# Reshaping a minibinder against an ABM domain protein

The target is an ABM domain-containing protein from Alphaproteobacteria: MDVAGAHLSIIIEYRVEPESLPAFLELLRRNSRDTLADDGCFRMEISVPEGHPPSTVFLTELWRDQAAIEAHRAKPGHDAQHAEIDAMLIEKHVAKGPVIAL

The starting design is a 73-residue minibinder: MKLTLEEAKEFAKENGIESLDVSYLRWRRLPDGYTEFSVIATDKEGNIHIFEFEVPNETYEKVDKLIEDLLPR

Structure prediction before any mutation:
Amino acid sequence: MDVAGAHLSIIIEYRVEPESLPAFLELLRRNSRDTLADDGCFRMEISVPEGHPPSTVFLTELWRDQAAIEAHRAKPGHDAQHAEIDAMLIEKHVAKGPVIAL
Amino acid sequence: MKLTLEEAKEFAKENGIESLDVSYLRWRRLPDGYTEFSVIATDKEGNIHIFEFEVPNETYEKVDKLIEDLLPR
């Protein structure tokens, strides 16, 4: 995947109850696969970091620009999928900013 | 500080959050039926502003959406 056109980075840290982790990962993988198909989405990477509290999941996203994200958010069903993910969460951290280097 | 939905909207307006460069949003569930929000933003002069407040669980989605709409800036 050529990410040279990506200008916006989003990094999300999720925390769920430990018992929910397998179901959460399945949900997140499905949502990420669908999102990666959107025009202007360059990366959707899911990782479970070592050394963090149990059931911590990171999602890193690369997007062409703000307009691509807005188009994604306007798709039918986006709000419902977002709510489904949030319903499983104890905690969410979202950091967004320009891509400085790739 | 604990806020209703309308108070959270007024808080955002009074602090000019819409005119700041919002770069970070955190929320987490609290045991008392509230959701804690933490927001980091930068003004045009480069000063960092941190906003922290709690809202009832039943209103968190509206507050989360309000703040997340500012993140893509």

The site combines a target strand, running from I90 to K96, with nearby I10 and helical residues between Q66 and A87. The binder's first strand pairs with that strand, and its second helix lies alongside. All structures and binding effects here are model predictions, and experiments might tell a different story.

Every swap is in the binder, and each mutant is built on and compared with the reference, the best design so far. Both chains have an R73, the binder's being its final residue.

## The strand pairing and its neighbors

What does R28Q+D64M+E68Q+R73E do to the starting design? Predicted binding is essentially unchanged. On the binder's helix, M64 and Q68 give up salt bridges to target K92, while on its strand, D21 and R26 gain bridges to target K96 and E91. These changes may offset one another.

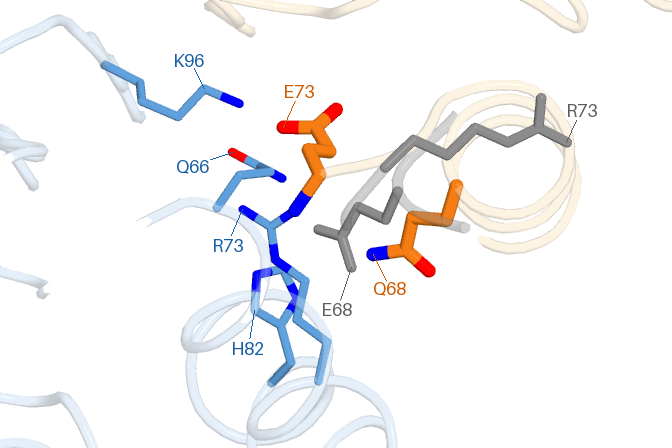
R73E and E68Q near target Q66, R73, H82 and K96, with the old binder laid onto the new pose; old side chains are gray, new ones orange and target residues blue. Dashes in these pictures mark polar contacts in a single prediction; the text counts only contacts that most of the models share.

How does L25D fare, in the middle of the binder's strand? It ranks lower. L25 pairs with target V94 through backbone hydrogen bonds, and with aspartate there the model cannot place the binder reliably. Aspartate is a poor strand former, which may unsettle the pairing.

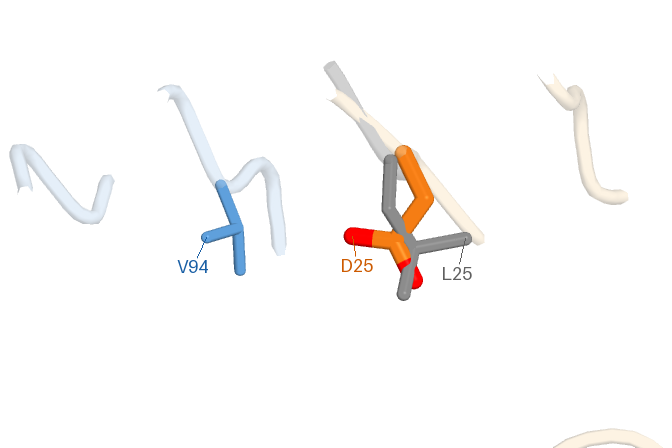
L25D beside target V94.

And L25A, at the same position? The prediction is about level, so the starting design remains the reference. Alanine keeps the backbone bonding to target V94, suggesting that leucine's bulk contributes little here.

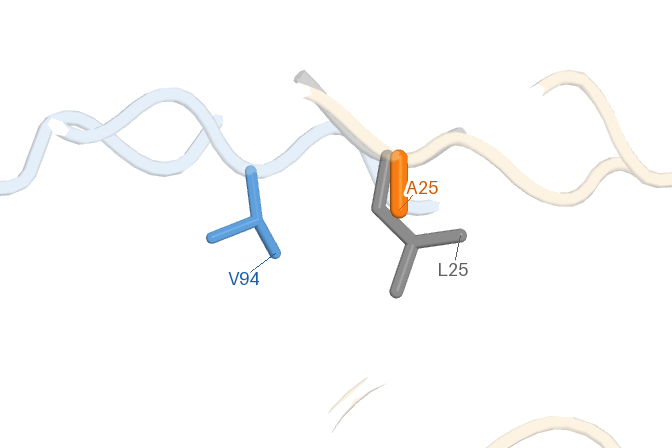
L25A beside target V94.

## The helix and the binder's tail

What happens with P72F, at the end of the binder's helix? It comes out far ahead in the prediction and becomes the reference. Proline rests only against target K96. Phenylalanine reaches target I10, I69 and V94 as well as R73 and K96, and its backbone hydrogen-bonds to target Q66. Covering this largely hydrophobic patch probably explains the gain.

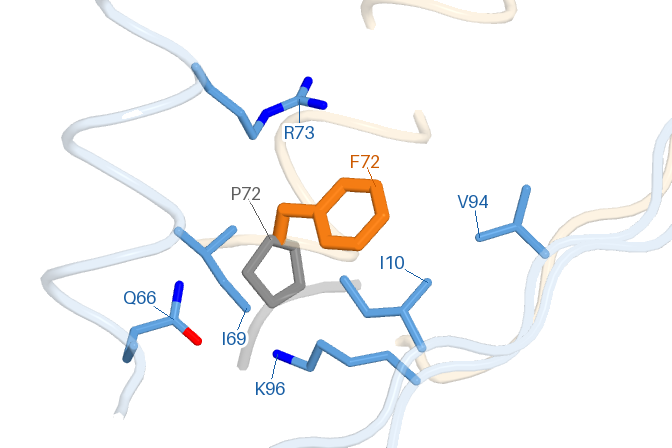
P72F among target I10, Q66, I69, R73, V94 and K96.

Where does R28D+R29E+E68P+L71F land? It is far less likely to bind, by the model, which finds no dependable placement. The mutant puts acids near target E91, and a helix-breaking proline replaces binder E68, which bridges target R73 and K92 in the reference. Either could hurt, but the swaps cannot be separated.

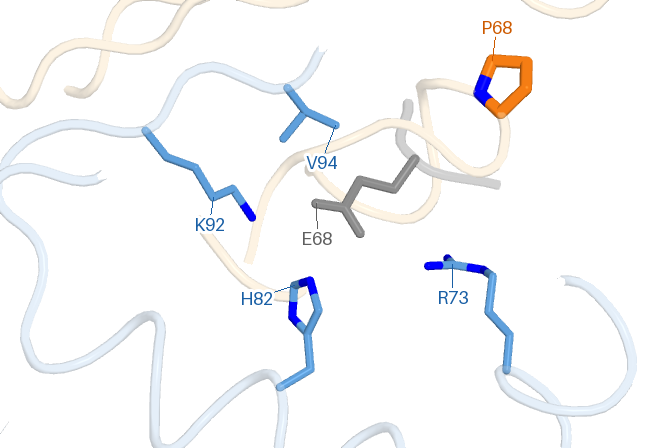
E68P laid onto the earlier design's pose, near target R73, H82, K92 and V94.

How about E61T+E68I+L71I+F72I, all along the helix? Predicted binding is sharply reduced. Binder I68 touches target V94 but cannot make glutamate's salt bridges or its hydrogen bond to target H82. Binder I71 and I72 both lose V94, and T61's new contact with target D86 apparently does not compensate.

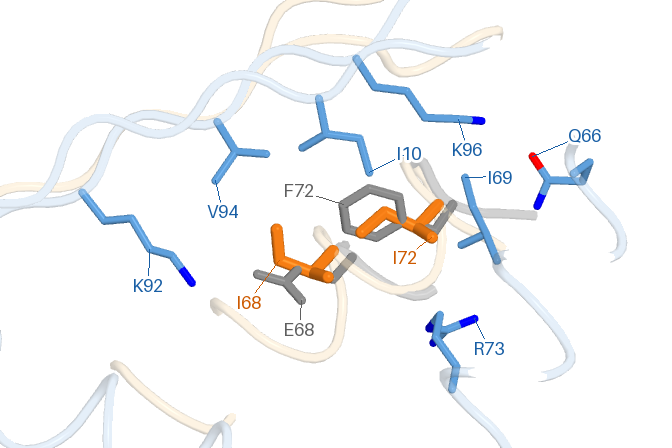
F72I and E68I with target I10, Q66, I69, R73, K92, V94 and K96.

## Side chains along the paired strands

What comes of R26K+R73L? This mutant falls behind in the prediction. Binder K26 still lies against target H93 but loses arginine's salt bridge to target E91, perhaps because lysine is shorter. In the tail, L73 keeps the backbone bond to target Q66, though that swap may also carry a cost.

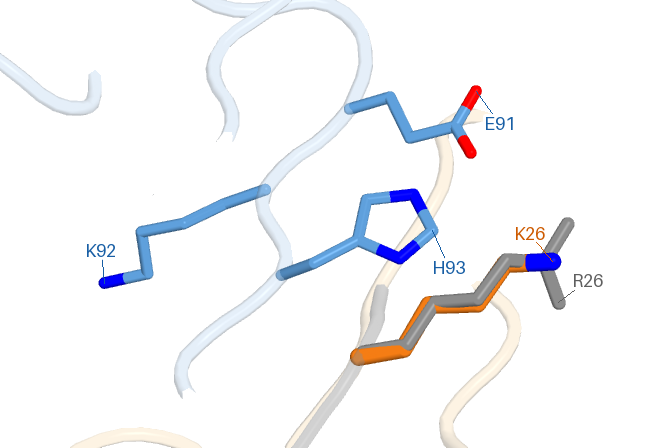
R26K near target E91, K92 and H93.

How does R26T+R28N+E68D+D69E compare? It ranks below the reference. Binder T26 trades the bridge to target E91 for hydrogen bonds to target H93 and the K92 backbone. The shorter D68 still bridges target R73 but no longer reaches K92 or H82, and binder E69 only grazes that arginine. Fewer charge pairs may be the reason.

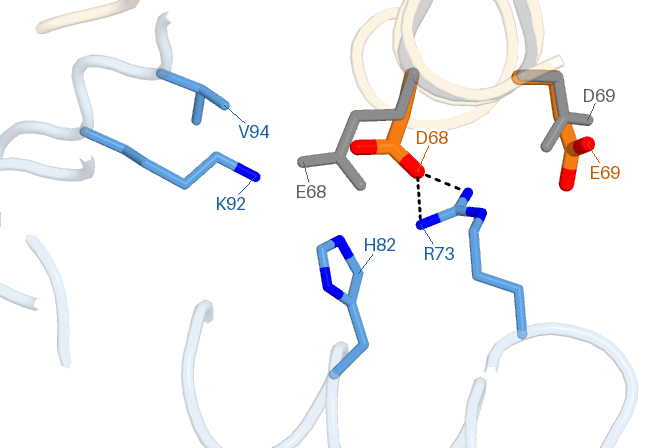
E68D and D69E near target R73, H82, K92 and V94.

What does the model make of L25W+R73N? It ranks the pair much lower. Binder W25 keeps the strand pairing and adds side-chain contact with target V94. However, N73 loses the tail's backbone bond to target Q66, and binder E68 lets go of target H82. The bulky ring may be shifting the helix.

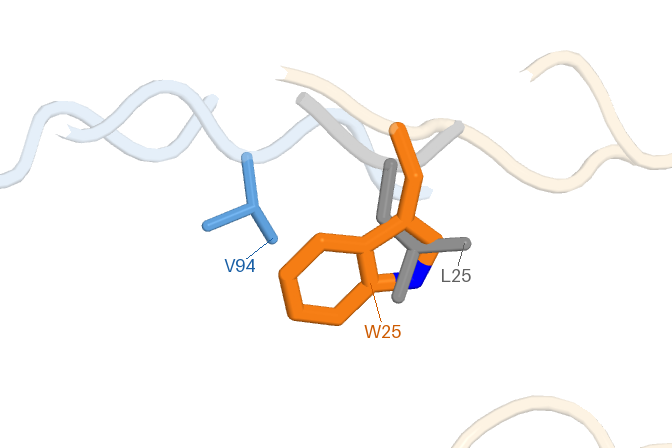
L25W beside target V94.

## Around target D86, E91 and K92

What about R28K+D64Q? Predicted binding is improved, and both swaps enter the reference. Binder K28 sits against target E91 as arginine did. On the helix, D64 bridged target K92 but lay close to the like-charged D86, whereas neutral Q64 hydrogen-bonds to both. Relieving that repulsion is a plausible benefit, though neither swap is tested alone.

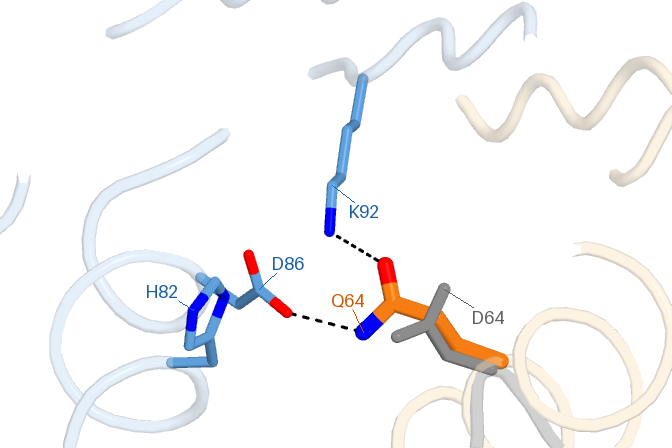
D64Q with target H82, D86 and K92.

Does K28L change the picture? The ranking hardly moves, and lysine stays. Leucine keeps the contact with target E91 and adds I90, so this strand position does not seem to need a positive charge.

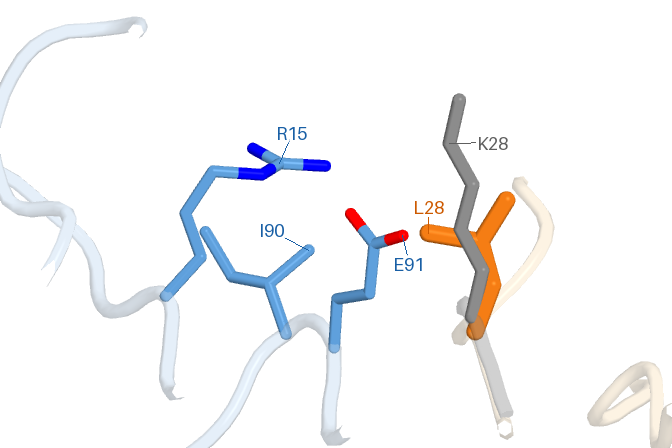
K28L near target R15, I90 and E91.

## The tail and the patch around target I10

What does R73N do by itself? It leaves the binder less likely to bind, by the model. The backbone bond to target Q66 survives, so the contacts offer no explanation. The drop is smaller than for L25W+R73N on the earlier reference, hinting that tryptophan added a penalty of its own.

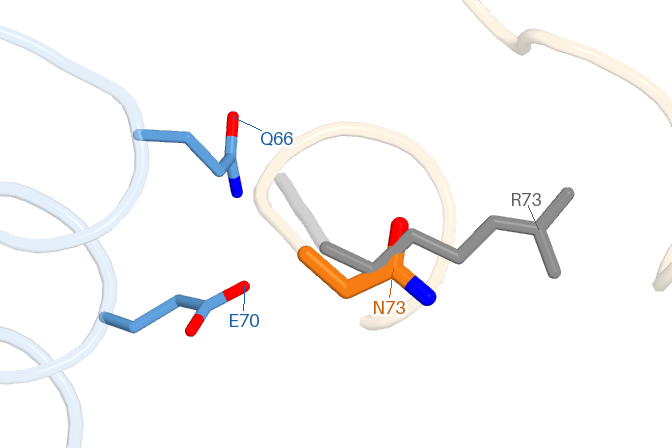
R73N near target Q66 and E70.

How does L25W+K28E+F72M+R73A turn out? It finishes far behind in the prediction. Binder M72 loses target V94, A73 loses the bond to target Q66, and W25 presses against target K92 and V94. Binder E28 bridges target R15 but sits beside the like-charged E91. Any of these could contribute.

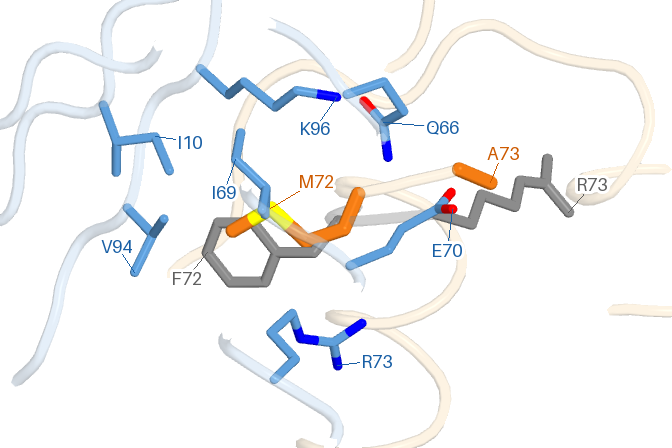
F72M and R73A with target I10, Q66, I69, E70, R73, V94 and K96.

And F72L alone? Predicted binding holds roughly steady, and the reference keeps phenylalanine. Leucine retains target I10 and R73 and the backbone bond to Q66, while giving up I69, V94 and K96. An aromatic ring therefore seems optional, provided a sizeable hydrophobic side chain reaches the patch.

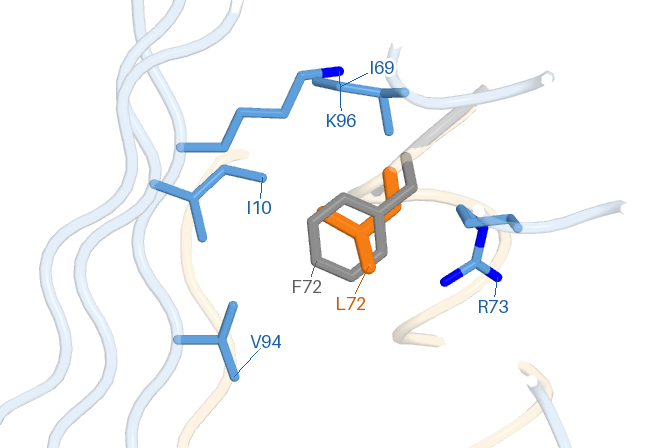
F72L among target I10, I69, R73, V94 and K96.

What is the effect of R26L+E68Y+D69E+R73M? The mutant drops a long way in the ranking. Binder Y68 replaces the salt bridge to target K92 with a hydrogen bond, E69 loses the bridge to target R73, and M73 loses the bond to target Q66. This again suggests that the helix's acids are useful opposite those basic residues.

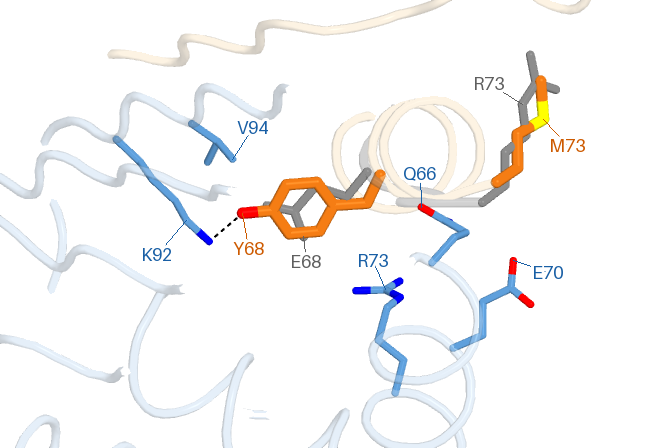
E68Y and R73M near target Q66, E70, R73, K92 and V94.

## Where helix and strand meet the target

Where does Q64D+L71M stand? It is about as likely to bind as the reference, by the model, and is not kept. Binder D64 regains both its bridge to target K92 and its awkward proximity to D86. Binder M71 adds contact with target A95 and a backbone bond to Q66. The effects may cancel, or both may be small.

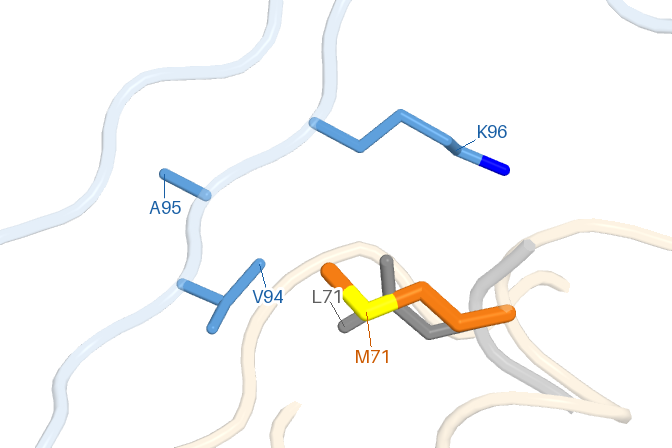
L71M beside target V94, A95 and K96.

How does L25K+F72N perform? Predicted binding falls steeply. Binder K25 preserves the strand pairing, but small, polar N72 loses target I10, I69, V94 and K96. Uncovering the hydrophobic patch is a likely cause, although the lysine may share responsibility.

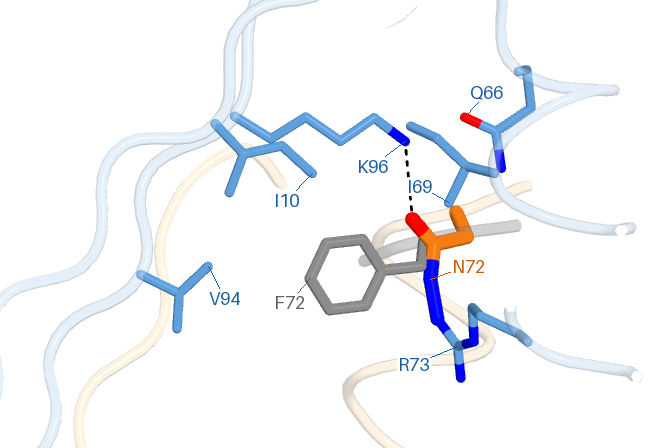
F72N among target I10, Q66, I69, R73, V94 and K96.

What follows from L25W+L71K? This pair ranks far lower. Binder K71 keeps contact with target K96 but loses V94 and its backbone bond to K96, while bringing a positive charge next to that lysine. Binder W25 again leans on target K92 and V94, and its added contacts may reflect crowding more than fit.

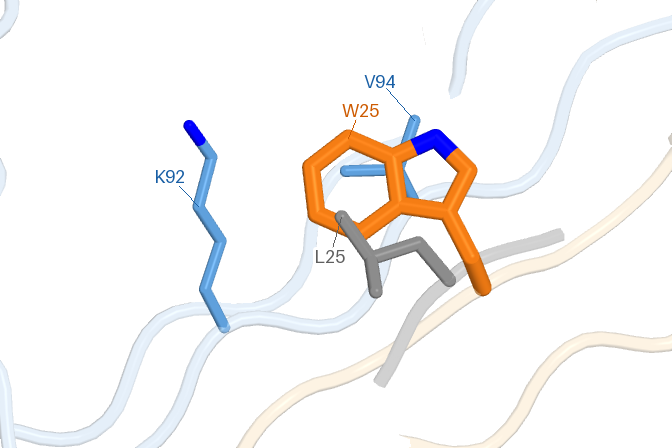
L25W beside target K92 and V94.

What does I17L+E61I+Q64D+L71M bring? It comes out ahead in the prediction and becomes the reference. Binder I61 nestles against target A83, D86 and A87, where glutamate made no lasting contact. Since Q64D+L71M alone was level, the gain seems to need I17L or E61I. Binder L17, in a loop, stays clear of the target, making isoleucine's fit against the alanines the likelier explanation.

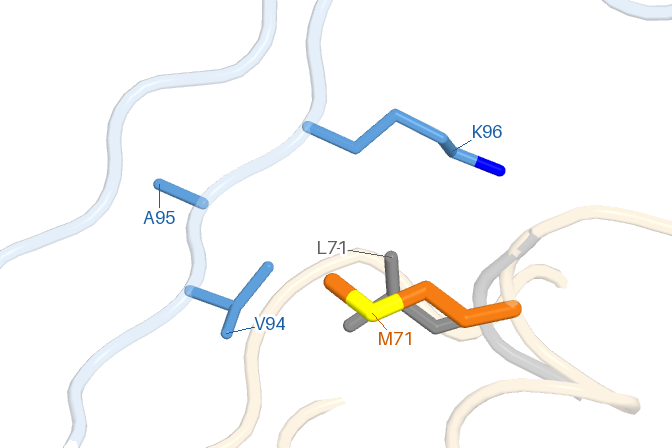
L71M beside target V94, A95 and K96.

## What this target wants

The best design overall carries I17L+R28K+E61I+L71M+P72F, with position 64 back to aspartate. It ranks far above the start, and the model is confident of its interface.

Its sequence is: MKLTLEEAKEFAKENGLESLDVSYLRWKRLPDGYTEFSVIATDKEGNIHIFEFEVPNETYIKVDKLIEDLMFR

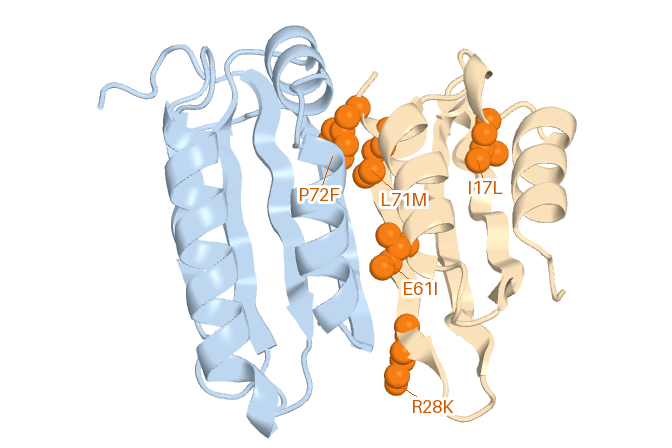
The whole final complex, with the target pale blue, the binder pale orange and side chains that differ from the start shown as orange spheres.

The predictions favor a binder strand whose backbone pairs with the target's through positions 23, 25, 27 and 29, with Y24 against target H93 and W27 against target L89 and K92. Leucine or alanine suits position 25, and position 28 accepts arginine, lysine or leucine. Arginine is worth keeping at 26, where it can reach target E91.

On the helix, the clearest preference is for phenylalanine or leucine at 72, facing the patch around target I10. Leucine or methionine suits 71, and isoleucine at 61 appears to help against target A83 and A87. Position 64 works with aspartate or glutamine beside target K92. The best designs keep E68 and D69 opposite target K92 and R73, and arginine as the binder's final residue.

The predictions argue against aspartate at binder position 25, proline at 72 and asparagine at 73. With less certainty, since these swaps came with others, they also disfavor tryptophan or lysine at 25, acids at 28 and 29, proline at 68, lysine at 71 and a small polar residue at 72.